# An Antibody Fv Against an Acidic, Partly Greasy Face of a Winged Helix-Turn-Helix Domain

## The problem posed by the site

The target was an ArnR1-like winged helix-turn-helix domain-containing protein from the Asgard group. The chosen site was chemically mixed. Its helices presented the acids E5, E76 and D79 beside nonpolar or aromatic residues such as I8, M56 and Y80, while the loop residues G58 and H59 and the terminal M84 lay close by. A binder therefore had to answer negative charge and bury greasy surface within the same small footprint.

Target sequence: MLEKEKVIIDVLDIFVSARRGLAFSDIMFQLNDIYQSRGAMMEKSLLEDIMNDLTMQGHLNKFKVGTVDTWKITEEGEDYFYSM

The binder was an antibody Fv, a paired VH and VL, numbered sequentially along each chain.

Starting Fv: VH: DVQLQESGPSLVKPSQTLSLTCSVTGDSITDGQWSWIRKFPGNRLEYMGYVQDDESTGYNPSLKSRISITRDTSKNQYYLDLNSVTTEDTATYYCANRKFRYWGQGTLVTVSA VL: DIVLTQSPATLSVTPGNSVSLSCRASQSVLLLLHWYQQKSHESPRLLIKYAKKLLSGIPSRFSGSGSGTDFTLSINSVETEDFGMYFCQQSYSRPWTFGGGTKLEIK

Predicted structure:
Amino acid sequence: MLEKEKVIIDVLDIFVSARRGLAFSDIMFQLNDIYQSRGAMMEKSLLEDIMNDLTMQGHLNKFKVGTVDTWKITEEGEDYFYSM
Amino acid sequence: DVQLQESGPSLVKPSQTLSLTCSVTGDSITDGQWSWIRKFPGNRLEYMGYVQDDESTGYNPSLKSRISITRDTSKNQYYLDLNSVTTEDTATYYCANRKFRYWGQGTLVTVSA
Amino acid sequence: DIVLTQSPATLSVTPGNSVSLSCRASQSVLLLLHWYQQKSHESPRLLIKYAKKLLSGIPSRFSGSGSGTDFTLSINSVETEDFGMYFCQQSYSRPWTFGGGTKLEIK
Repeated sequence: MLEKEKVIIDVLDIFVSARRGLAFSDIMFQLNDIYQSRGAMMEKSLLEDIMNDLTMQGHLNKFKVGTVDTWKITEEGEDYFYSM
Repeated sequence: DVQLQESGPSLVKPSQTLSLTCSVTGDSITDGQWSWIRKFPGNRLEYMGYVQDDESTGYNPSLKSRISITRDTSKNQYYLDLNSVTTEDTATYYCANRKFRYWGQGTLVTVSA
Repeated sequence: DIVLTQSPATLSVTPGNSVSLSCRASQSVLLLLHWYQQKSHESPRLLIKYAKKLLSGIPSRFSGSGSGTDFTLSINSVETEDFGMYFCQQSYSRPWTFGGGTKLEIK
């Protein structure tokens, strides 16, 4: 079972490490890779909730590349990650 | 050095619109979120809302039908309009930036007949 | 709305002694809890972000702890300049909300 707080940390880690914009499918793919090795399954609805929360909080910026929703970590998001 | 300064009337009559200006120096308001917060008698703080770089806004639901926050980037100012005020809107009004790192000095607005 | 309950409402202390101020959230806000000081006739001043991160320029006698629903602001060896109001604020979900404040006053 995936705890929301632990998933938040992994999401922020992915964005901090990437240093670029990522689409939802990129994050979902990386999280599935991590959690498959631990015998868990990443739920799309949980990731959607986390991405929306982080965007509303100002920890991610959401924008479009073409027609694709894309997110990138903000300075505030980095501060949050390193506070955890 | 970023400074925010509130200006506007100190007395507003019930049912009128309370209109305030926040003048920003030392930074451009074209980026980020620019907020209004108020402090009631008795020290209760209330976040009112913000305007940001695409002119989008987010308002406290308790004020949604009465509040408007706008900006004028050519003057480096943003504004609060609060419609249909009552004596319960008497408060000190602050402007502040997105991170609440920089606050104006506050302006007391009294709503009284 | 997330309700933040601060206790005590008033705290009287002799300078040199240490104090702890409590903030309890009505639901988990994770680490998205921030502390402000407001002295008489001044604007609020941000002290601590994300429960524990002390801002640059804030004296090290201030510290924060907690996560989820229970948070504490600690002041080690209170100085006379520390008297005033202290507020917690959450940024977990909109609308952002503030606690009712704790007044720190001289005993």

In the starting model, VH reached the target through R98 and K99 of CDR-H3. VL contributed L30, L31 and L32 from CDR-L1, Y50 and K53 from CDR-L2, and Y92, R94 and W96 from CDR-L3. Structures and binding outcomes alike were calculated; nothing here was measured in the laboratory. Each candidate was compared with the baseline, meaning the best design up to that point.

## 1. VL, Y to N at position 92

The first candidate carried Y to N at position 92, in CDR-L3. In the baseline, the backbone of Y92 hydrogen-bonded to target Q57.

What this edit was predicted to do to binding was weaken it, by a large margin. The baseline stayed as it was. The model of N92 gave no dependable placement against the target, so its contacts could not be read. A likely reason is the loss of the large aromatic ring, since asparagine is small and polar; the backbone bond alone does not explain the result, because asparagine has a backbone too.

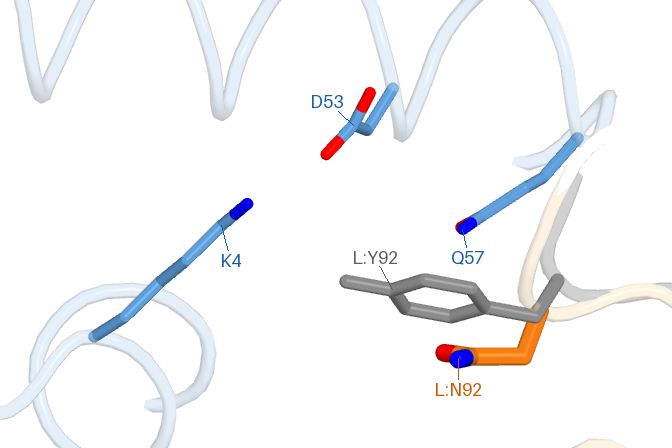
Close-up of Y to N at position 92 of VL, with the old side chain in gray, the new one in orange and target residues K4, D53 and Q57 in blue. Dashes in these pictures mark polar contacts in a single prediction; the discussion ignores those that don't recur across predictions.

## 2. VL, L to V at position 31

The next candidate carried L to V at position 31, in CDR-L1. L31 had lain against target M84.

The predicted outcome of L to V at position 31 was a more stable complex with the target, and the edit was carried forward. V31 now packed against Y80 and S83. Elsewhere, VL K53 gained packing on D79, whereas VH K99 lost its salt bridge with E75 and VL L32 lost its contact with Q57. The shorter nonpolar side chain probably fitted better beside Y80, though the simultaneous changes elsewhere leave that uncertain.

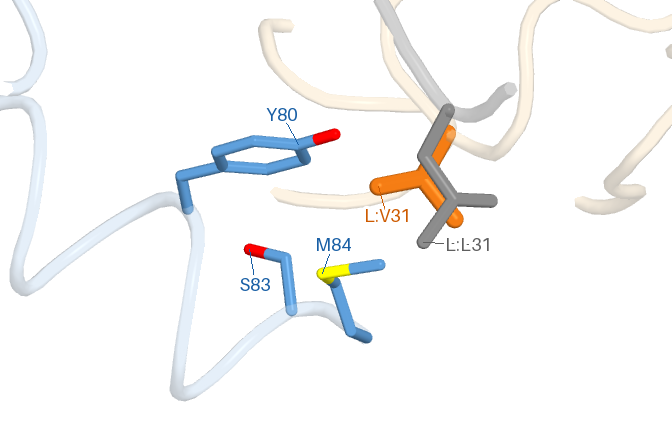
Close-up of L to V at position 31 of VL, with target residues Y80, S83 and M84.

## 3. VL, R to F at position 94

This candidate carried R to F at position 94, in CDR-L3. The R94 side chain had packed on M56 and hydrogen-bonded to that residue's backbone.

What the F94 variant was predicted to do to binding, relative to the baseline, was improve it. The edit joined V31 in the new baseline. F94 kept the packing on M56 but gave up the hydrogen bond, while VL W96 now packed on both M56 and Q57. The likely reason is that a nonpolar aromatic ring suits the methionine side chain better than a charged arginine does.

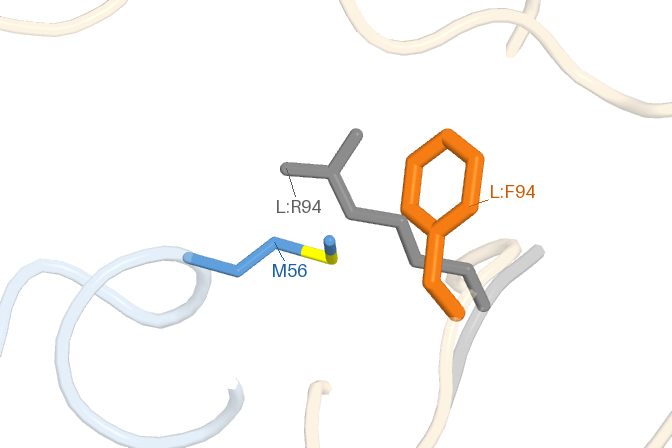
Close-up of R to F at position 94 of VL, with target residue M56.

## 4. VL, W to F at position 96

Here the edit was W to F at position 96, also in CDR-L3. W96 had packed on M56 and Q57.

Judged against the baseline, W to F at position 96 was predicted to confer no appreciable change in binding to the target, and it was not adopted. F96 kept its contact with M56 and lost the one with Q57. Phenylalanine is smaller but still aromatic and nonpolar, which may be enough beside M56.

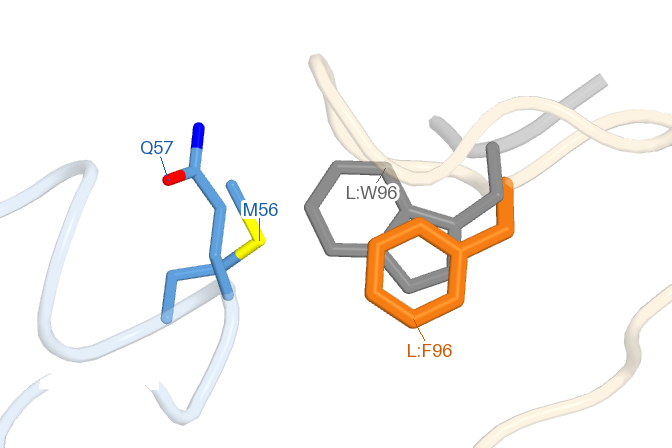
Close-up of W to F at position 96 of VL, with target residues M56 and Q57.

## 5. VL, Y to R at position 50

This candidate carried Y to R at position 50, in CDR-L2. Y50 was among the busiest residues of the interface: its side chain hydrogen-bonded to H59 and to the backbone of E76, and it packed on H59, D79, Y80 and S83.

What Y to R at position 50 was predicted to do to binding was weaken it severely, and the baseline was kept. No trustworthy arrangement of R50 at the site emerged. Although arginine's positive charge might seem suited to the nearby acids, it probably could not replace the tyrosine's combination of aromatic packing and hydrogen bonding.

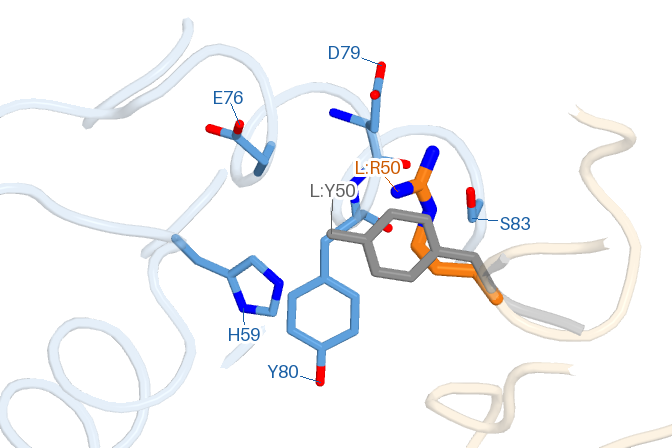
Close-up of Y to R at position 50 of VL, the variant laid onto the earlier design's pose, with target residues H59, E76, D79, Y80 and S83.

## 6. VL, Y to D at position 50

The same position was then changed from Y to D. The baseline tyrosine still made the hydrogen bonds to H59 and E76 and the packing contacts described above.

The predicted outcome of Y to D at position 50 was a strongly destabilized complex, and the edit was dropped. Again the model did not settle, leaving no contacts to interpret. Aspartate lacks the ring and brings negative charge close to E76 and D79, where repulsion would be expected.

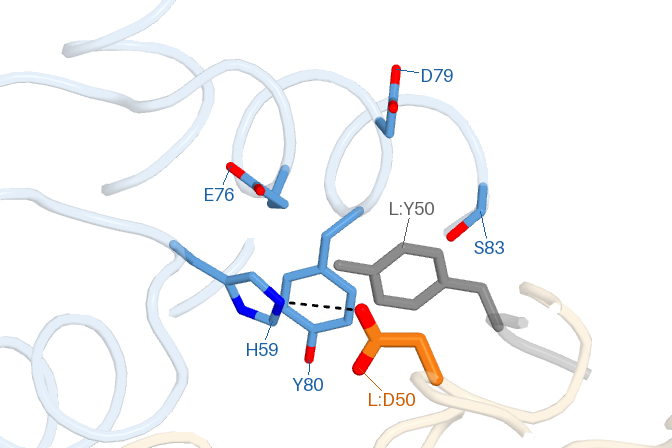
Close-up of Y to D at position 50 of VL, with target residues H59, E76, D79, Y80 and S83.

## 7. VL, Y to F at position 92

This candidate returned to position 92 with Y to F. As before, the baseline contact was a hydrogen bond from the residue's backbone to Q57.

What the F92 variant was predicted to do to binding, relative to the baseline, was essentially nothing, so Y92 was retained. The backbone hydrogen bond to Q57 persisted. The edit removed only the tyrosine's hydroxyl, which had no listed contact with the target; together with the N92 result, this suggests that the aromatic ring matters more here than the hydroxyl.

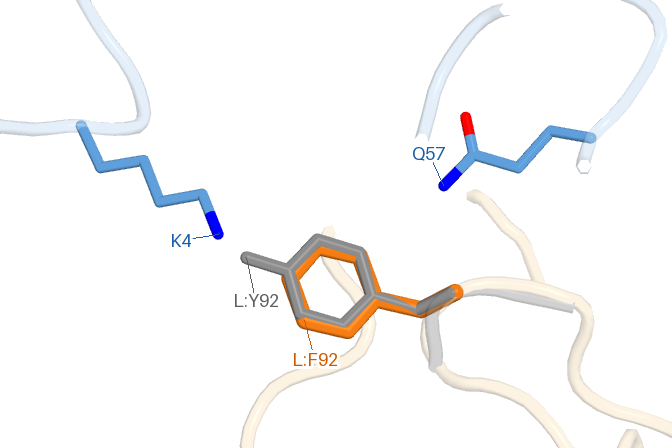
Close-up of Y to F at position 92 of VL, with target residues K4 and Q57.

## 8. VL, L to F at position 30

The edit here was L to F at position 30, in CDR-L1. L30 had packed on E5.

Judged against the baseline, L to F at position 30 was predicted to confer greatly diminished binding to the target, and it was rejected. F30 touched more of the target than leucine had, reaching E5, Y80 and M84, while neighboring V31 lost its contact with S83. The bulkier ring may have crowded this part of CDR-L1, so that extra contacts did not bring a better fit.

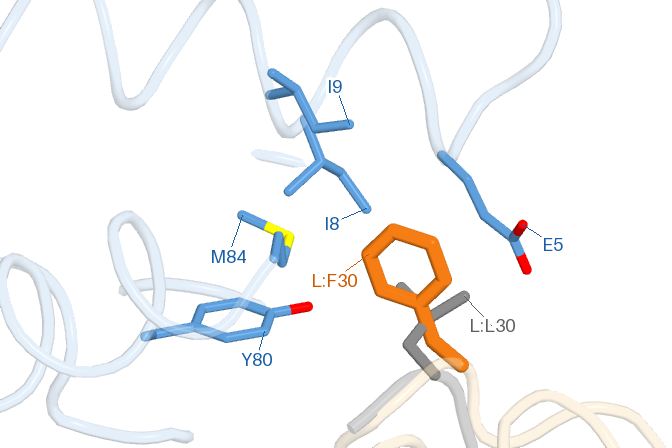
Close-up of L to F at position 30 of VL, with target residues E5, I8, I9, Y80 and M84.

## 9. VL, Y to P at position 50

Position 50 was now changed from Y to P. At stake were the same hydrogen bonds to H59 and the backbone of E76, and the same packing on H59, D79, Y80 and S83.

What Y to P at position 50 was predicted to do to binding was weaken it, again by a large margin. The baseline did not change. The modelled P50 complex was too uncertain to yield contacts. Proline's side chain has neither an aromatic ring nor a hydrogen-bonding group, so it could not be expected to do the tyrosine's work.

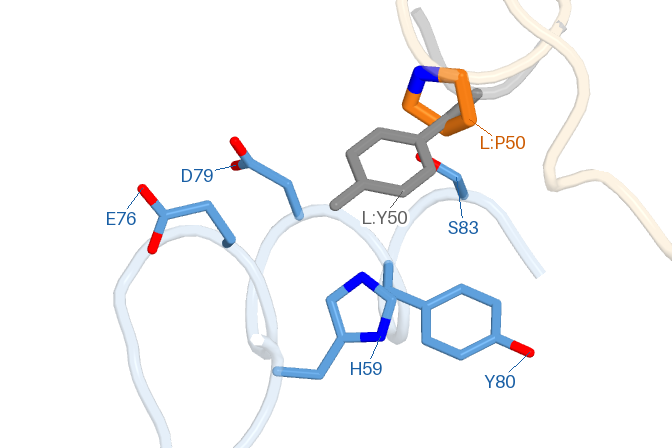
Close-up of Y to P at position 50 of VL, the variant laid onto the earlier design's pose, with target residues H59, E76, D79, Y80 and S83.

## 10. VL, V to R at position 31

This candidate carried V to R at position 31, in CDR-L1. V31 had packed on Y80 and S83.

The predicted outcome of V to R at position 31 was a far less stable complex with the target, and V31 stayed. The arginine packed on M84 and no longer touched Y80 or S83. A long, charged side chain is probably a poor substitute for a compact nonpolar one here, and no salt bridge appeared to compensate.

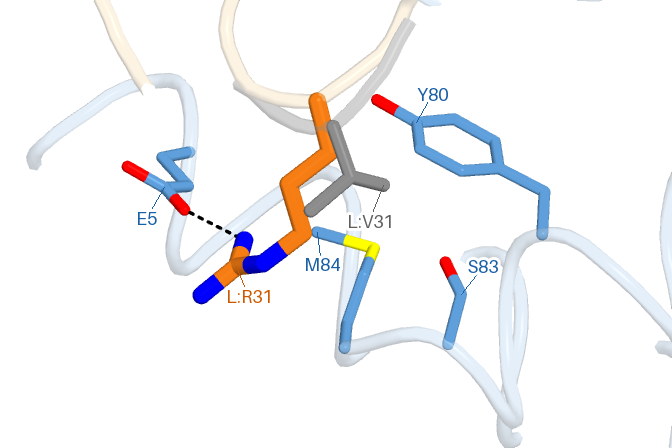
Close-up of V to R at position 31 of VL, with target residues E5, Y80, S83 and M84.

## 11. VH, R to Q at position 98

Attention moved to VH, where the edit was R to Q at position 98, in CDR-H3. R98 had touched G58 in the starting model but had no steady target contact in the current baseline.

What the Q98 variant was predicted to do to binding, relative to the baseline, was improve it, and the edit was carried forward alongside V31 and F94 of VL. Q98 itself made only a glancing contact with G58. In VL, however, V31 gained packing on M84, K49 a salt bridge with E76, and Y50 a hydrogen bond to E76. These gains may account for the improvement, but the contacts do not show how the edit would have produced them.

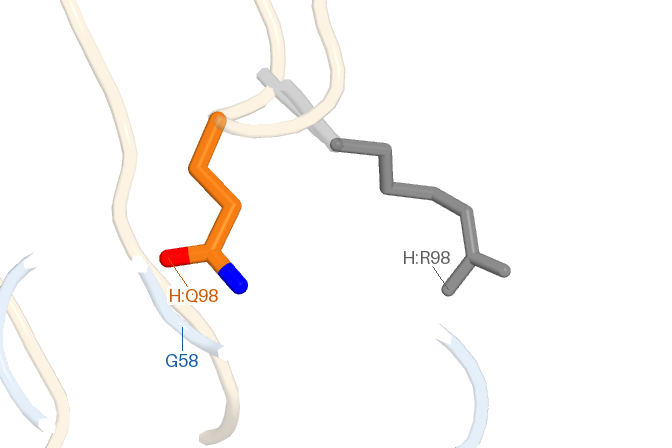
Close-up of R to Q at position 98 of VH, with target residue G58.

## 12. VL, L to I at position 30

The edit was L to I at position 30, in CDR-L1. L30 still packed on E5.

Judged against the baseline, L to I at position 30 was predicted to confer no real change in binding to the target, and leucine was kept. I30 packed on E5 and also on M84. The two side chains are equally nonpolar and similar in size, which plausibly explains the tie.

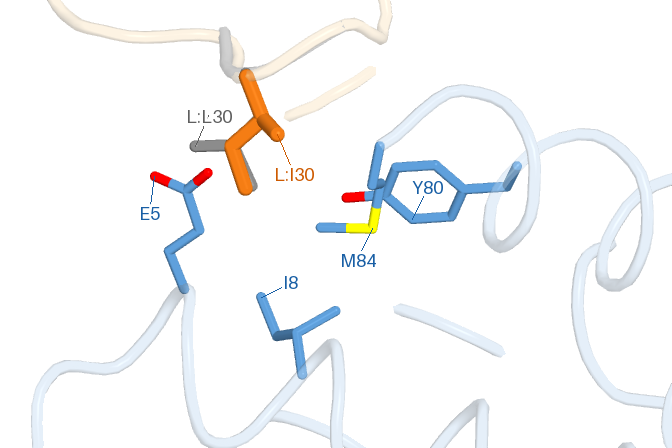
Close-up of L to I at position 30 of VL, with target residues E5, I8, Y80 and M84.

## 13. VL, K to M at position 53

This candidate carried K to M at position 53, in CDR-L2. K53 had both packed on D79 and formed a salt bridge with it.

What K to M at position 53 was predicted to do to binding was weaken it, plainly though not drastically. The baseline was unchanged. M53 still packed on D79, but without a charge it could not form the salt bridge, the likeliest reason for the loss. V31 also lost its contact with M84, which may have contributed.

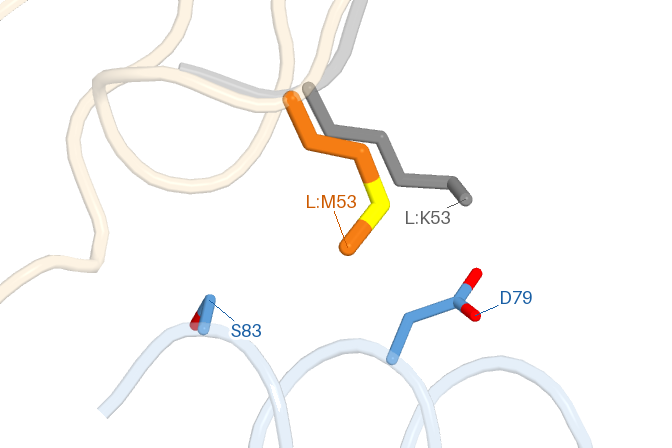
Close-up of K to M at position 53 of VL, with target residues D79 and S83.

## 14. VL, Y to V at position 50

The edit was Y to V at position 50. In this baseline the tyrosine hydrogen-bonded to H59, to E76 and to the backbone of E76, and packed on H59, D79, Y80 and S83.

The predicted outcome of Y to V at position 50 was a badly destabilized complex, and the tyrosine remained. The model offered no reliable position for V50. Valine is nonpolar but small, and it can supply neither the ring nor the side-chain hydrogen bonds.

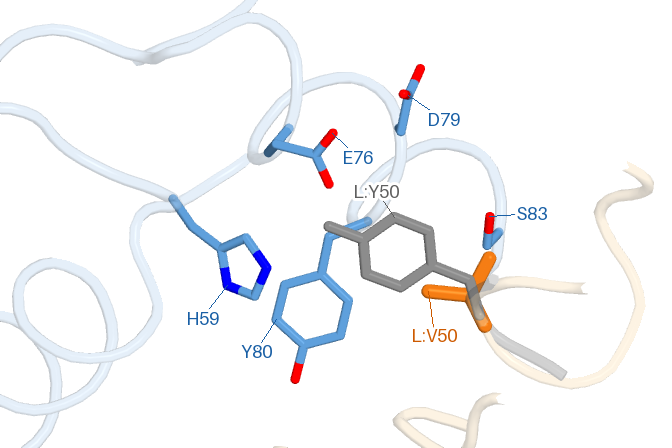
Close-up of Y to V at position 50 of VL, the variant laid onto the earlier design's pose, with target residues H59, E76, D79, Y80 and S83.

## 15. VH, T to A at position 30

This candidate carried T to A at position 30 of VH, in CDR-H1. T30 had no steady contact with the target.

What the A30 variant was predicted to do to binding, relative to the baseline, was essentially nothing, and the edit was not adopted. A30 made no steady contact either, as might be expected of a residue outside the modelled interface. VH K99 lost its salt bridge with E76, yet the prediction did not suffer noticeably.

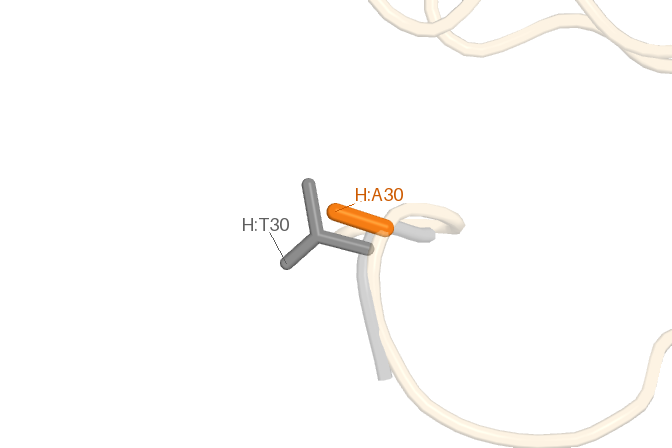
Close-up of T to A at position 30 of VH, where no target residue is close enough to be drawn.

## The final design

The overall best was the candidate with Q98 in VH and V31 and F94 in VL. It was predicted to bind far better than the starting Fv, through a confidently modelled interface.

Final Fv: VH: DVQLQESGPSLVKPSQTLSLTCSVTGDSITDGQWSWIRKFPGNRLEYMGYVQDDESTGYNPSLKSRISITRDTSKNQYYLDLNSVTTEDTATYYCANQKFRYWGQGTLVTVSA VL: DIVLTQSPATLSVTPGNSVSLSCRASQSVLVLLHWYQQKSHESPRLLIKYAKKLLSGIPSRFSGSGSGTDFTLSINSVETEDFGMYFCQQSYSFPWTFGGGTKLEIK

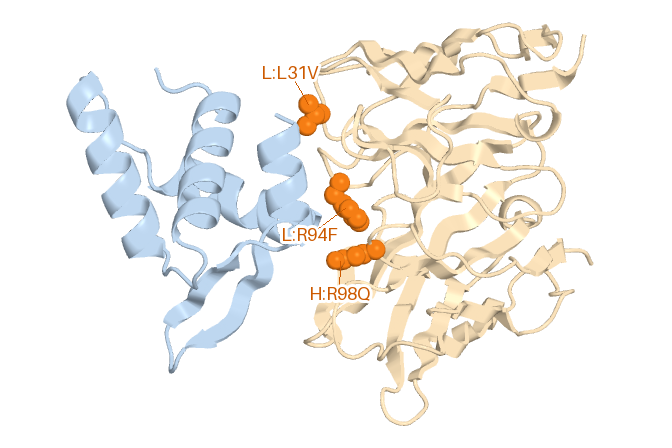
The whole final complex, with the target in pale blue, the binder in pale orange and the side chains that differ from the start as orange spheres.

## What this target wants from a binder

The predictions favored a VL-centered interface built around Y50. Arginine, aspartate, proline and valine all failed there, which argues for keeping a residue that combines an aromatic ring with hydrogen bonding toward H59 and E76. Phenylalanine was not tried, so the hydroxyl's separate share remains unknown.

Around that anchor, the predictions favored compact nonpolar side chains in CDR-L1. At position 30, leucine and isoleucine were interchangeable but phenylalanine was not tolerated; at position 31, valine surpassed leucine and arginine was strongly disfavored. In CDR-L3, aromatic residues suited the region of M56 and Q57: phenylalanine improved on arginine at 94, tyrosine and phenylalanine served equally at 92 where asparagine failed, and tryptophan and phenylalanine were equivalent at 96.

Positive charge was useful where it met an acid directly. K53 opposite D79 was worth keeping, although the loss on changing it to methionine may not have come from the salt bridge alone. The bridge from VH K99 to E76 looked less critical, since its disappearance in one candidate cost nothing noticeable. Glutamine was preferred to arginine at VH position 98, for reasons the contacts leave open.

The changes to avoid, on this evidence, are replacing Y50 with any of the four residues tried, removing the ring at position 92, and placing bulk at position 30 or charge at position 31 of VL. A larger number of contacts was not by itself a sign of better predicted binding, as F30 showed.